Researcher: Which surface of the target, a DUF402 domain-containing protein from Bacillota, does this antibody Fv cover?

Target: MLKRKYGKRPDWQRIITRQSASIFEDTDTFKGDLTLIHAVKVTAPASFTYGEKEICIIDDGYTWLQQFPADANHSVTTMFDADGNVVQWYIDICLANGKDELGPWMDDLFLDLILLPGGELIVKDADELDEALKNNVIDQQLYDLAWKEAETLKVLIEQERFEPIRLSYHHKKKLEKTFR

Starting design: VH: QVQLVQSGGEVKKPGASVKVSCKASGYSFHFITFSWVRQAPGQGLEWMGWILLFTGNDNYEQKFQGRVTMTTDTSTGTAYMELRSLTSDDTAVYYCARDGNPDELVLGPNAFYVWGQGTTVTVSS VL: DIQLTQSPDSLAVSLGERATINCKSSQSLYNQFFQQNRLAWYQQKPGQPPKLLIYWASKLASGVPDRFSGSGSGTDFTLTISSLQAEDVAVYYCQQYGSLPVTFGGGTKVDIK

Predicted complex (target, then binder):
Amino acid sequence: MLKRKYGKRPDWQRIITRQSASIFEDTDTFKGDLTLIHAVKVTAPASFTYGEKEICIIDDGYTWLQQFPADANHSVTTMFDADGNVVQWYIDICLANGKDELGPWMDDLFLDLILLPGGELIVKDADELDEALKNNVIDQQLYDLAWKEAETLKVLIEQERFEPIRLSYHHKKKLEKTFR
Amino acid sequence: QVQLVQSGGEVKKPGASVKVSCKASGYSFHFITFSWVRQAPGQGLEWMGWILLFTGNDNYEQKFQGRVTMTTDTSTGTAYMELRSLTSDDTAVYYCARDGNPDELVLGPNAFYVWGQGTTVTVSS
Amino acid sequence: DIQLTQSPDSLAVSLGERATINCKSSQSLYNQFFQQNRLAWYQQKPGQPPKLLIYWASKLASGVPDRFSGSGSGTDFTLTISSLQAEDVAVYYCQQYGSLPVTFGGGTKVDIK
Repeated sequence: MLKRKYGKRPDWQRIITRQSASIFEDTDTFKGDLTLIHAVKVTAPASFTYGEKEICIIDDGYTWLQQFPADANHSVTTMFDADGNVVQWYIDICLANGKDELGPWMDDLFLDLILLPGGELIVKDADELDEALKNNVIDQQLYDLAWKEAETLKVLIEQERFEPIRLSYHHKKKLEKTFR
Repeated sequence: QVQLVQSGGEVKKPGASVKVSCKASGYSFHFITFSWVRQAPGQGLEWMGWILLFTGNDNYEQKFQGRVTMTTDTSTGTAYMELRSLTSDDTAVYYCARDGNPDELVLGPNAFYVWGQGTTVTVSS
Repeated sequence: DIQLTQSPDSLAVSLGERATINCKSSQSLYNQFFQQNRLAWYQQKPGQPPKLLIYWASKLASGVPDRFSGSGSGTDFTLTISSLQAEDVAVYYCQQYGSLPVTFGGGTKVDIK
């Protein structure tokens, strides 16, 4: 079964004190739900490791922007450090984005792309996608959909035509105003 | 170790077609973009186009539009380049190349990190 | 189309001396968003495919000796071999991937003086 992940992260115990905001955006360049989580205080910092690179993804003062584009097979989490600089864009490949009483969500399709500020693009959890196919959690059509979406995003990112990434700072600033 | 293994050299007559294969060997990534680059005798490098392994989406240099067809076989990790209506000006070594560093999880550079050994195509009457 | 002009066309350098190769682009290769230049350098020896040396104008590819370095930004780029070795005799090409179509410089032949 596909795992549904929520943008508000209600079960995330690492964050002791937080501020959050959520809006629906409908402009010429983006349509979908946005969430922002500002981690005022955390129990401990956490990092992702990519080969020999270690990237701190959450610590005191960090902010996570989550973009759920309507009718897309991806969602984007932009992780900002305490100084407001992007440390990474985490792109989940998903079957669908949606919303319910618990807020915006996406149905995770295992495969992820990680874009670093220097332009490195990393494929993550390809082995989980392979395992899901092997165990009949997904069929060949969903497996192919995941890789086709990943390849499409690679081209868009390389051409600077991937709107969620281009809009990251703008969306962060917009949601921060609603903390008031 | 990761290699790109190309099909053998060919001698063709003007007006014929040639189809060159390029198989990724070793472990493979589904996220591969294959480029084709040719080099005429004593000349520099000329990019012909690229193709994405999984979707088969392609982009051809304008000079080759209408004469070239690139395809892939995802089950074997193989890219193909077919060049039609050959002339003596098409005599060259044809290389396939891929992006990304196979020794890292990072696919950041669009530079050609791994190259095939080349396929010599000779067009003569 | 972005044109790349390499200079010189050929270069003779004594063993152990510095070799410098220039590549000039008709348009800027600098990417503002990622703060990187989309230029690569290749070495090609007779009968062999090209070998990647440098990407993003200045980043050394894995397994390449550190006597090779790349510098420059925007339209003007340089490949430097700090101490020429016998195995460095080759033709060197610059390549841009800042826009389609991908293009190469005309090449620079490096020989021992």

Modeller: The heavy chain lies along the helix from Tyr143 to Glu158 and reaches the strand around Leu121, while the light chain covers the turn at Gly118. Structures and outcomes here are all computed, with nothing measured. Numbering is sequential along each chain, and residues without a chain label belong to the target.

Researcher: What does the first trial, light-chain Q36K, do?

Modeller: The modelled interface deteriorates. Light-chain Gln36, in CDR-L1, hydrogen-bonds to the backbone of Gly118. Lysine only rests against that glycine, so the lost bond probably matters.

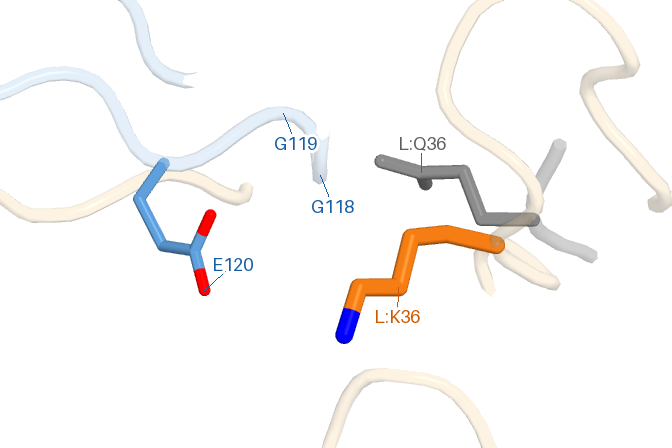
Light-chain Q36K beside Gly118 and Glu120, with the old side chain gray, the new one orange and target residues blue. These views use one predicted model apiece and draw its polar contacts as dashes; the text counts only contacts that most of the models share.

Researcher: And heavy-chain V106I with L107I, in CDR-H3?

Modeller: The modelled interface holds about level. Heavy-chain Ile107 keeps the backbone hydrogen bond to Leu121 and adds packing on Leu121, Val123 and Lys154. Heavy-chain Ile106, however, only grazes Glu120 and Ile122, where valine sat snugly. Gains and losses may cancel.

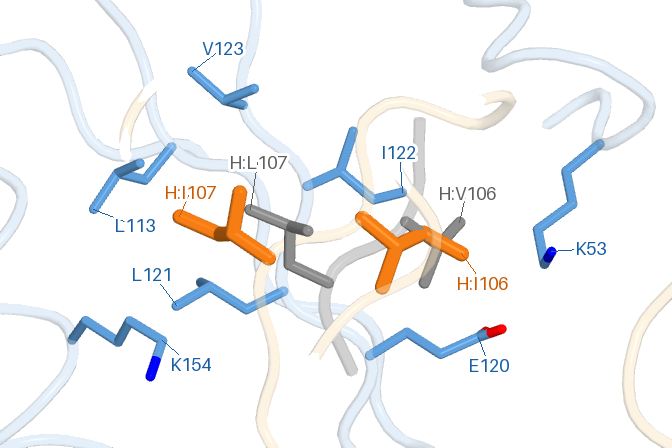
Heavy-chain V106I and L107I near Glu120, Leu121, Ile122 and Val123.

Researcher: What about heavy-chain L52Y with L107F?

Modeller: The modelled interface deteriorates sharply. Heavy-chain Tyr52, in CDR-H2, still meets Val155 and adds a hydrogen bond to Glu158, while heavy-chain Phe107 reaches Val123. But heavy-chain Thr55 loses its side-chain bond to Glu151, and light-chain Arg38 its bond to the Glu158 backbone. The larger rings may displace their neighbours, though neither can be blamed individually.

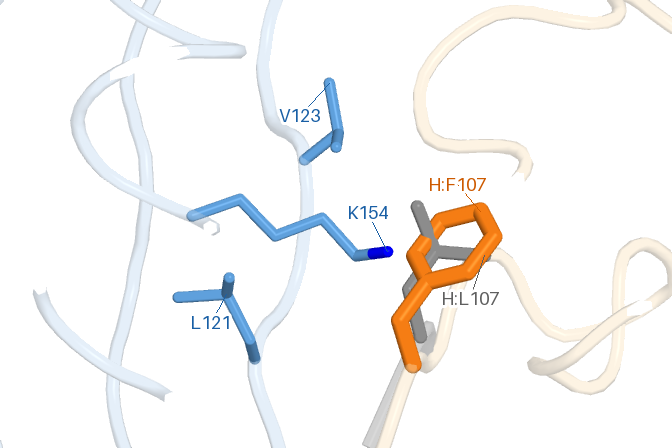
Heavy-chain L107F beside Leu121, Val123 and Lys154.

Researcher: Does heavy-chain N110H matter?

Modeller: It leaves the modelled interface much the same. Heavy-chain Asn110 lies against Glu158, whereas histidine finds no lasting partner, and light-chain Arg38 loses its bond to the Glu158 backbone. Both contacts seem dispensable.

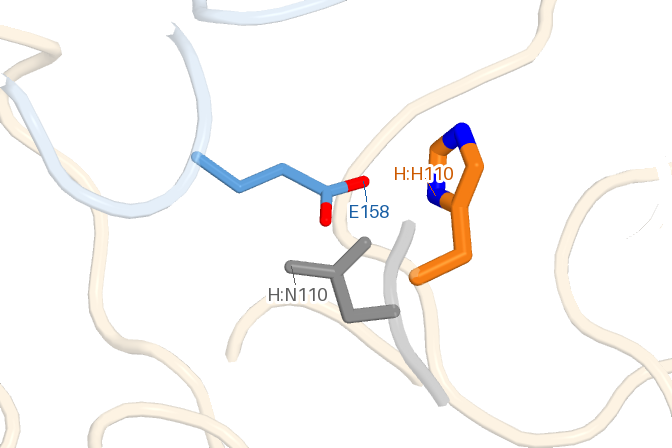
Heavy-chain N110H near Glu158.

Researcher: How about heavy-chain F31I with L53M?

Modeller: There is little change in the modelled interface. Heavy-chain Phe31, in CDR-H1, sits between helix and strand. Isoleucine retains Val123, Trp147, Ala150, Glu151 and Lys154, but gives up Leu113, Leu121 and a backbone bond to Lys154. Heavy-chain Met53 gains a backbone bond to Glu151, which might compensate.

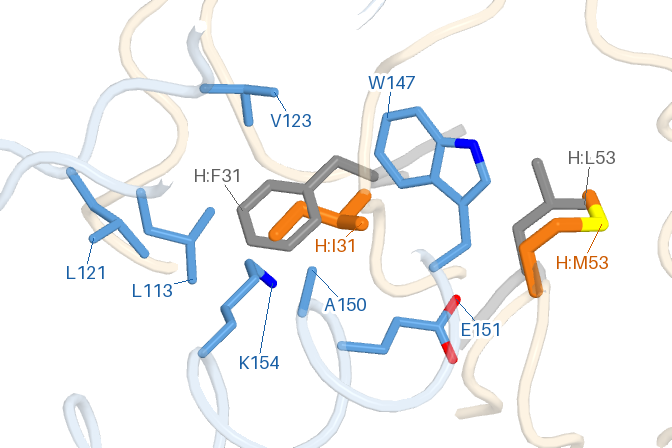
Heavy-chain F31I and L53M with Leu113, Leu121, Trp147, Glu151 and Lys154.

Researcher: And heavy-chain L105I?

Modeller: The modelled interface stays about even. Leucine only brushes the strand, while isoleucine settles against Tyr50 and Ile122. That extra contact brings no evident benefit, so the starting design remains the running best.

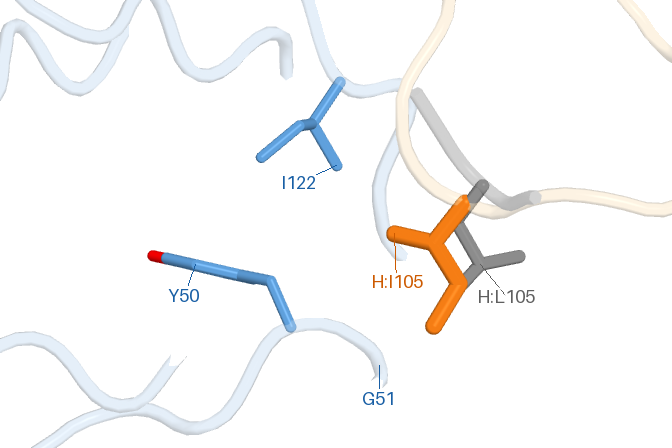
Heavy-chain L105I beside Tyr50, Gly51 and Ile122.

Researcher: What comes of heavy-chain G108Y with light-chain F34L?

Modeller: A large deterioration in the modelled interface. Tyrosine reaches Glu120 where glycine had no stable contact. Light-chain Leu34 keeps Leu115 and Gly119 but loses Gly118, and heavy-chain Phe31 lets go of Leu121. A flat ring may suit the glycine turn better, or CDR-H3 may need glycine's flexibility; the pair cannot tell us which.

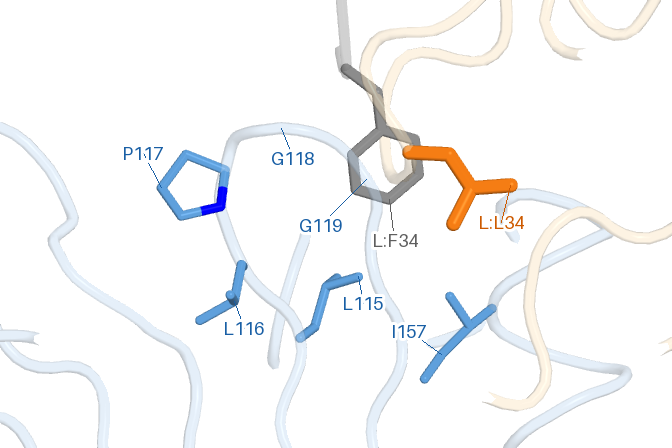
Light-chain F34L near Leu115, Gly118 and Gly119.

Researcher: What happens with light-chain Q36A?

Modeller: Here the modelled interface deteriorates. Alanine hardly reaches Gly118 and has no side-chain group to bond with it. Both a long and a short replacement lose that bond, suggesting that glutamine's amide suits this backbone. Both also cost heavy-chain Thr55 its packing on Glu151.

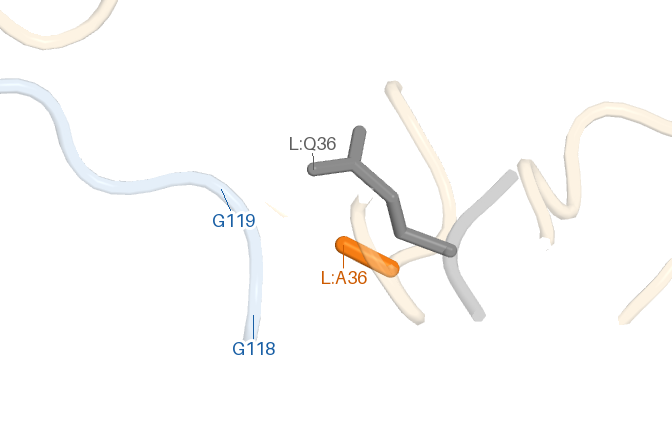
Light-chain Q36A beside Gly118 and Gly119.

Researcher: And heavy-chain H30A with F54D?

Modeller: The modelled interface deteriorates severely, and no reliable pose emerges. In the running best, heavy-chain His30 bonds to Tyr143 and leans on Trp147, while heavy-chain Phe54 covers Asp144, Trp147, Lys148 and Glu151. Removing both rings and placing a negative charge near two acids plausibly undoes this patch.

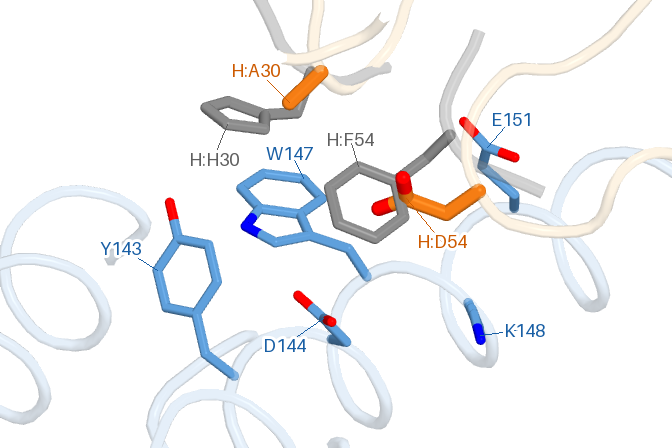
Heavy-chain H30A and F54D laid onto the earlier design's pose, near Tyr143, Asp144, Trp147 and Glu151.

Researcher: What does heavy-chain F54I do alone?

Modeller: It makes the modelled interface deteriorate. Isoleucine keeps Trp147, Lys148 and Glu151 but loses Asp144, and heavy-chain Phe31 drops its backbone bond to Lys154. Hydrophobicity alone seems insufficient; a broad ring probably covers this helix face better.

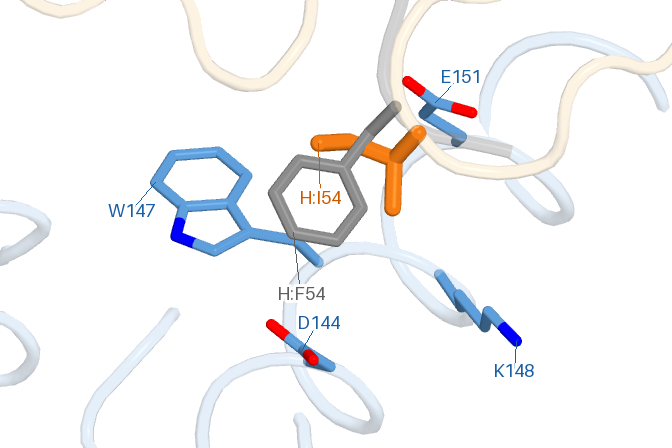
Heavy-chain F54I against Asp144, Trp147, Lys148 and Glu151.

Researcher: How does heavy-chain N57M with V106I fare?

Modeller: The modelled interface improves, and both mutations enter the running best. Heavy-chain Asn57 had no consistent contact, whereas methionine packs against Val155. Heavy-chain Ile106 adds Tyr50 to Glu120 and Ile122. The added nonpolar contact probably helps, despite light-chain Arg38 losing its bond to the Glu158 backbone, but neither mutation is isolated.

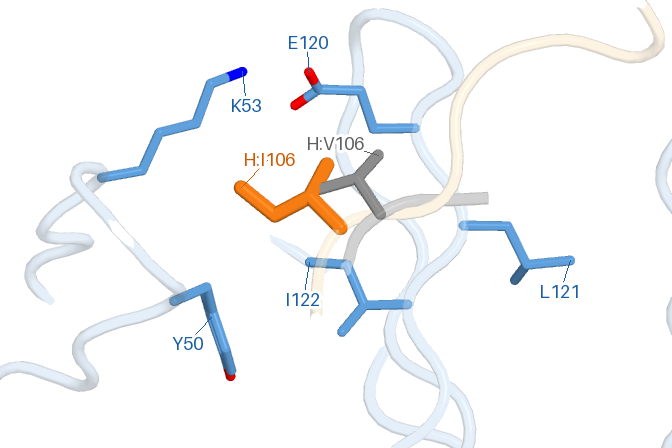
Heavy-chain V106I near Tyr50, Glu120 and Ile122.

Researcher: On that design, what about heavy-chain F54N?

Modeller: The modelled interface deteriorates markedly. Asparagine hydrogen-bonds to Glu151 but leaves Asp144, Trp147 and Lys148. Heavy-chain His30 also loses Tyr143, and heavy-chain Phe31 loses Leu113 and Leu121, so the missing ring appears to have supported neighbouring contacts too.

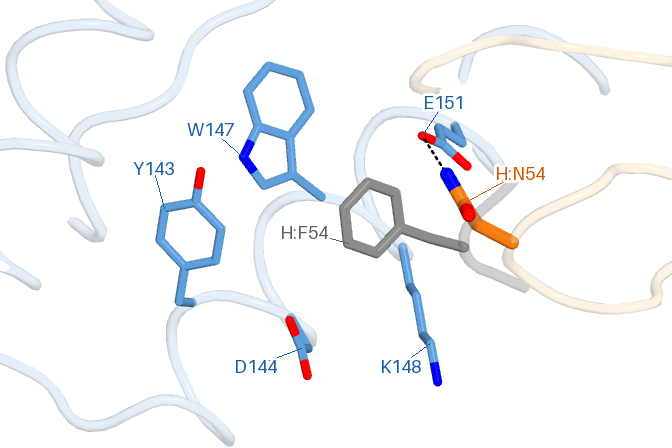
Heavy-chain F54N beside Trp147, Lys148 and Glu151.

Researcher: And heavy-chain T33S with F54L?

Modeller: Together they make the modelled interface deteriorate steeply. Serine retains a hydroxyl yet loses threonine's hydrogen bond to Lys154, perhaps because the methyl group helped orient it. Leucine holds Trp147 and Glu151 but not Asp144 or Lys148. Either loss could contribute.

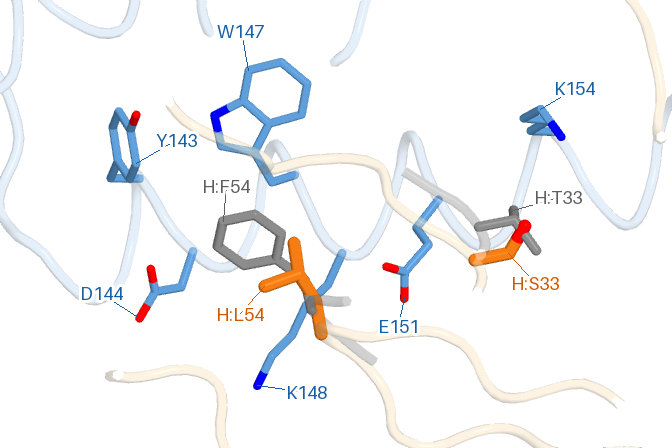
Heavy-chain T33S and F54L with Trp147, Lys148, Glu151 and Lys154.

Researcher: What does heavy-chain P109M give?

Modeller: An improvement in the modelled interface, so it joins the running best. Proline made no sustained contact, while methionine lies across Lys154, Val155 and Glu158. Its flexible side chain likely suits valine and the carbon stems of those charged residues. CDR-H3 also rearranges: heavy-chain Leu105 takes over packing on Ile122 from heavy-chain Ile106, and the backbone bond to Leu121 passes from heavy-chain Leu107 to Ile106.

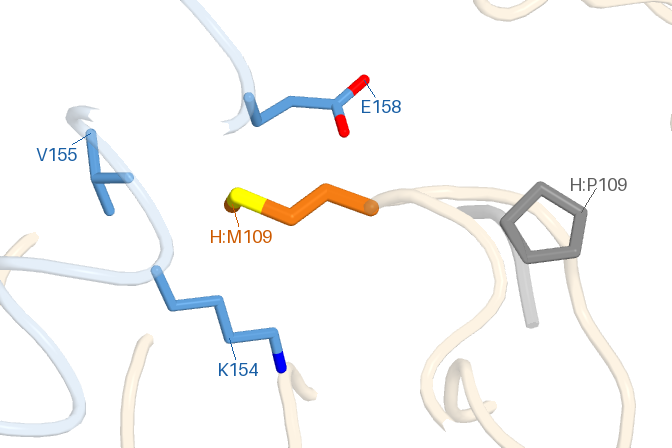
Heavy-chain P109M near Lys154, Val155 and Glu158, with the old binder laid onto the new pose.

Researcher: How about heavy-chain L52F with L105I?

Modeller: The modelled interface deteriorates greatly. Heavy-chain Phe52 extends from Glu151 to Lys154 and Val155, but heavy-chain Thr33 loses its bond to Lys154 and heavy-chain Leu53 its backbone bond to Glu151. Heavy-chain Ile105 merely skims the strand, where leucine now packs on Glu120 and Ile122. Crowding by the ring is plausible, as with tyrosine, though neither appears alone.

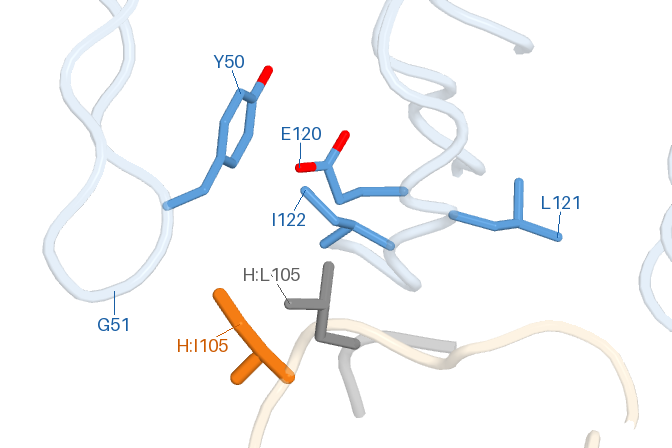
Heavy-chain L105I near Tyr50, Glu120 and Ile122.

Researcher: And heavy-chain F54H with light-chain Q36K?

Modeller: With this pair the modelled interface deteriorates. Histidine preserves phenylalanine's current contacts with Trp147, Lys148 and Glu151, while lysine again forfeits the Gly118 bond. Since light-chain Q36K is unfavourable alone, histidine's own effect remains unclear.

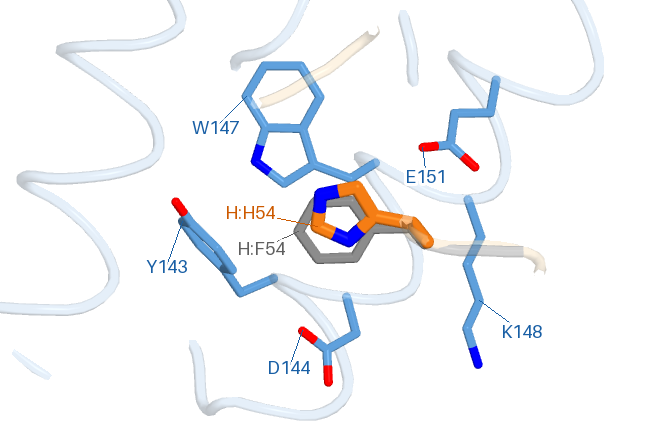
Heavy-chain F54H against Trp147, Lys148 and Glu151.

Researcher: Which design is best overall?

Modeller: The one carrying heavy-chain N57M, V106I and P109M. Its modelled interface improves on the start and is predicted with confidence.

Final design: VH: QVQLVQSGGEVKKPGASVKVSCKASGYSFHFITFSWVRQAPGQGLEWMGWILLFTGMDNYEQKFQGRVTMTTDTSTGTAYMELRSLTSDDTAVYYCARDGNPDELILGMNAFYVWGQGTTVTVSS VL: DIQLTQSPDSLAVSLGERATINCKSSQSLYNQFFQQNRLAWYQQKPGQPPKLLIYWASKLASGVPDRFSGSGSGTDFTLTISSLQAEDVAVYYCQQYGSLPVTFGGGTKVDIK

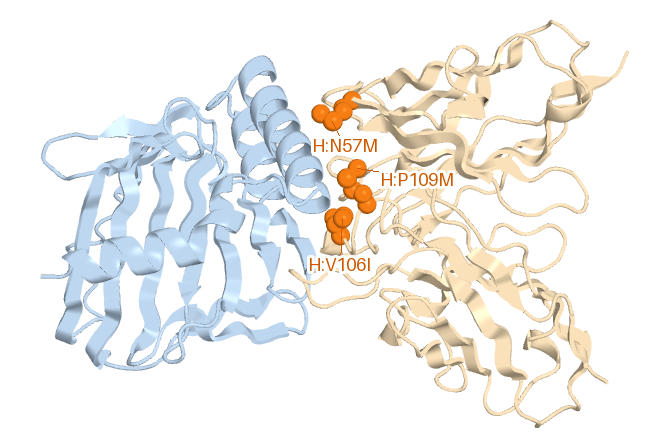
The final complex, with the target pale blue, the binder pale orange and the side chains that differ from the start as orange spheres.

Researcher: What does this target want from a binder?

Modeller: The predictions favor nonpolar coverage of the helix: phenylalanine at heavy-chain 54 against Trp147, a hydrophobic side chain at heavy-chain 31 between helix and strand, and methionine at heavy-chain 109 over Val155. Methionine at heavy-chain 57 and isoleucine at 106 are favored as a pair.

Around these, the best design keeps light-chain Gln36 bonded to Gly118, light-chain Phe34 over that turn, heavy-chain His30 on Tyr143, and heavy-chain Thr33 and Asp99 paired with Lys154. The predictions argue against small polar or aliphatic replacements at heavy-chain 54, against losing the amide at light-chain 36 and, more tentatively, against aromatic bulk at heavy-chain 52.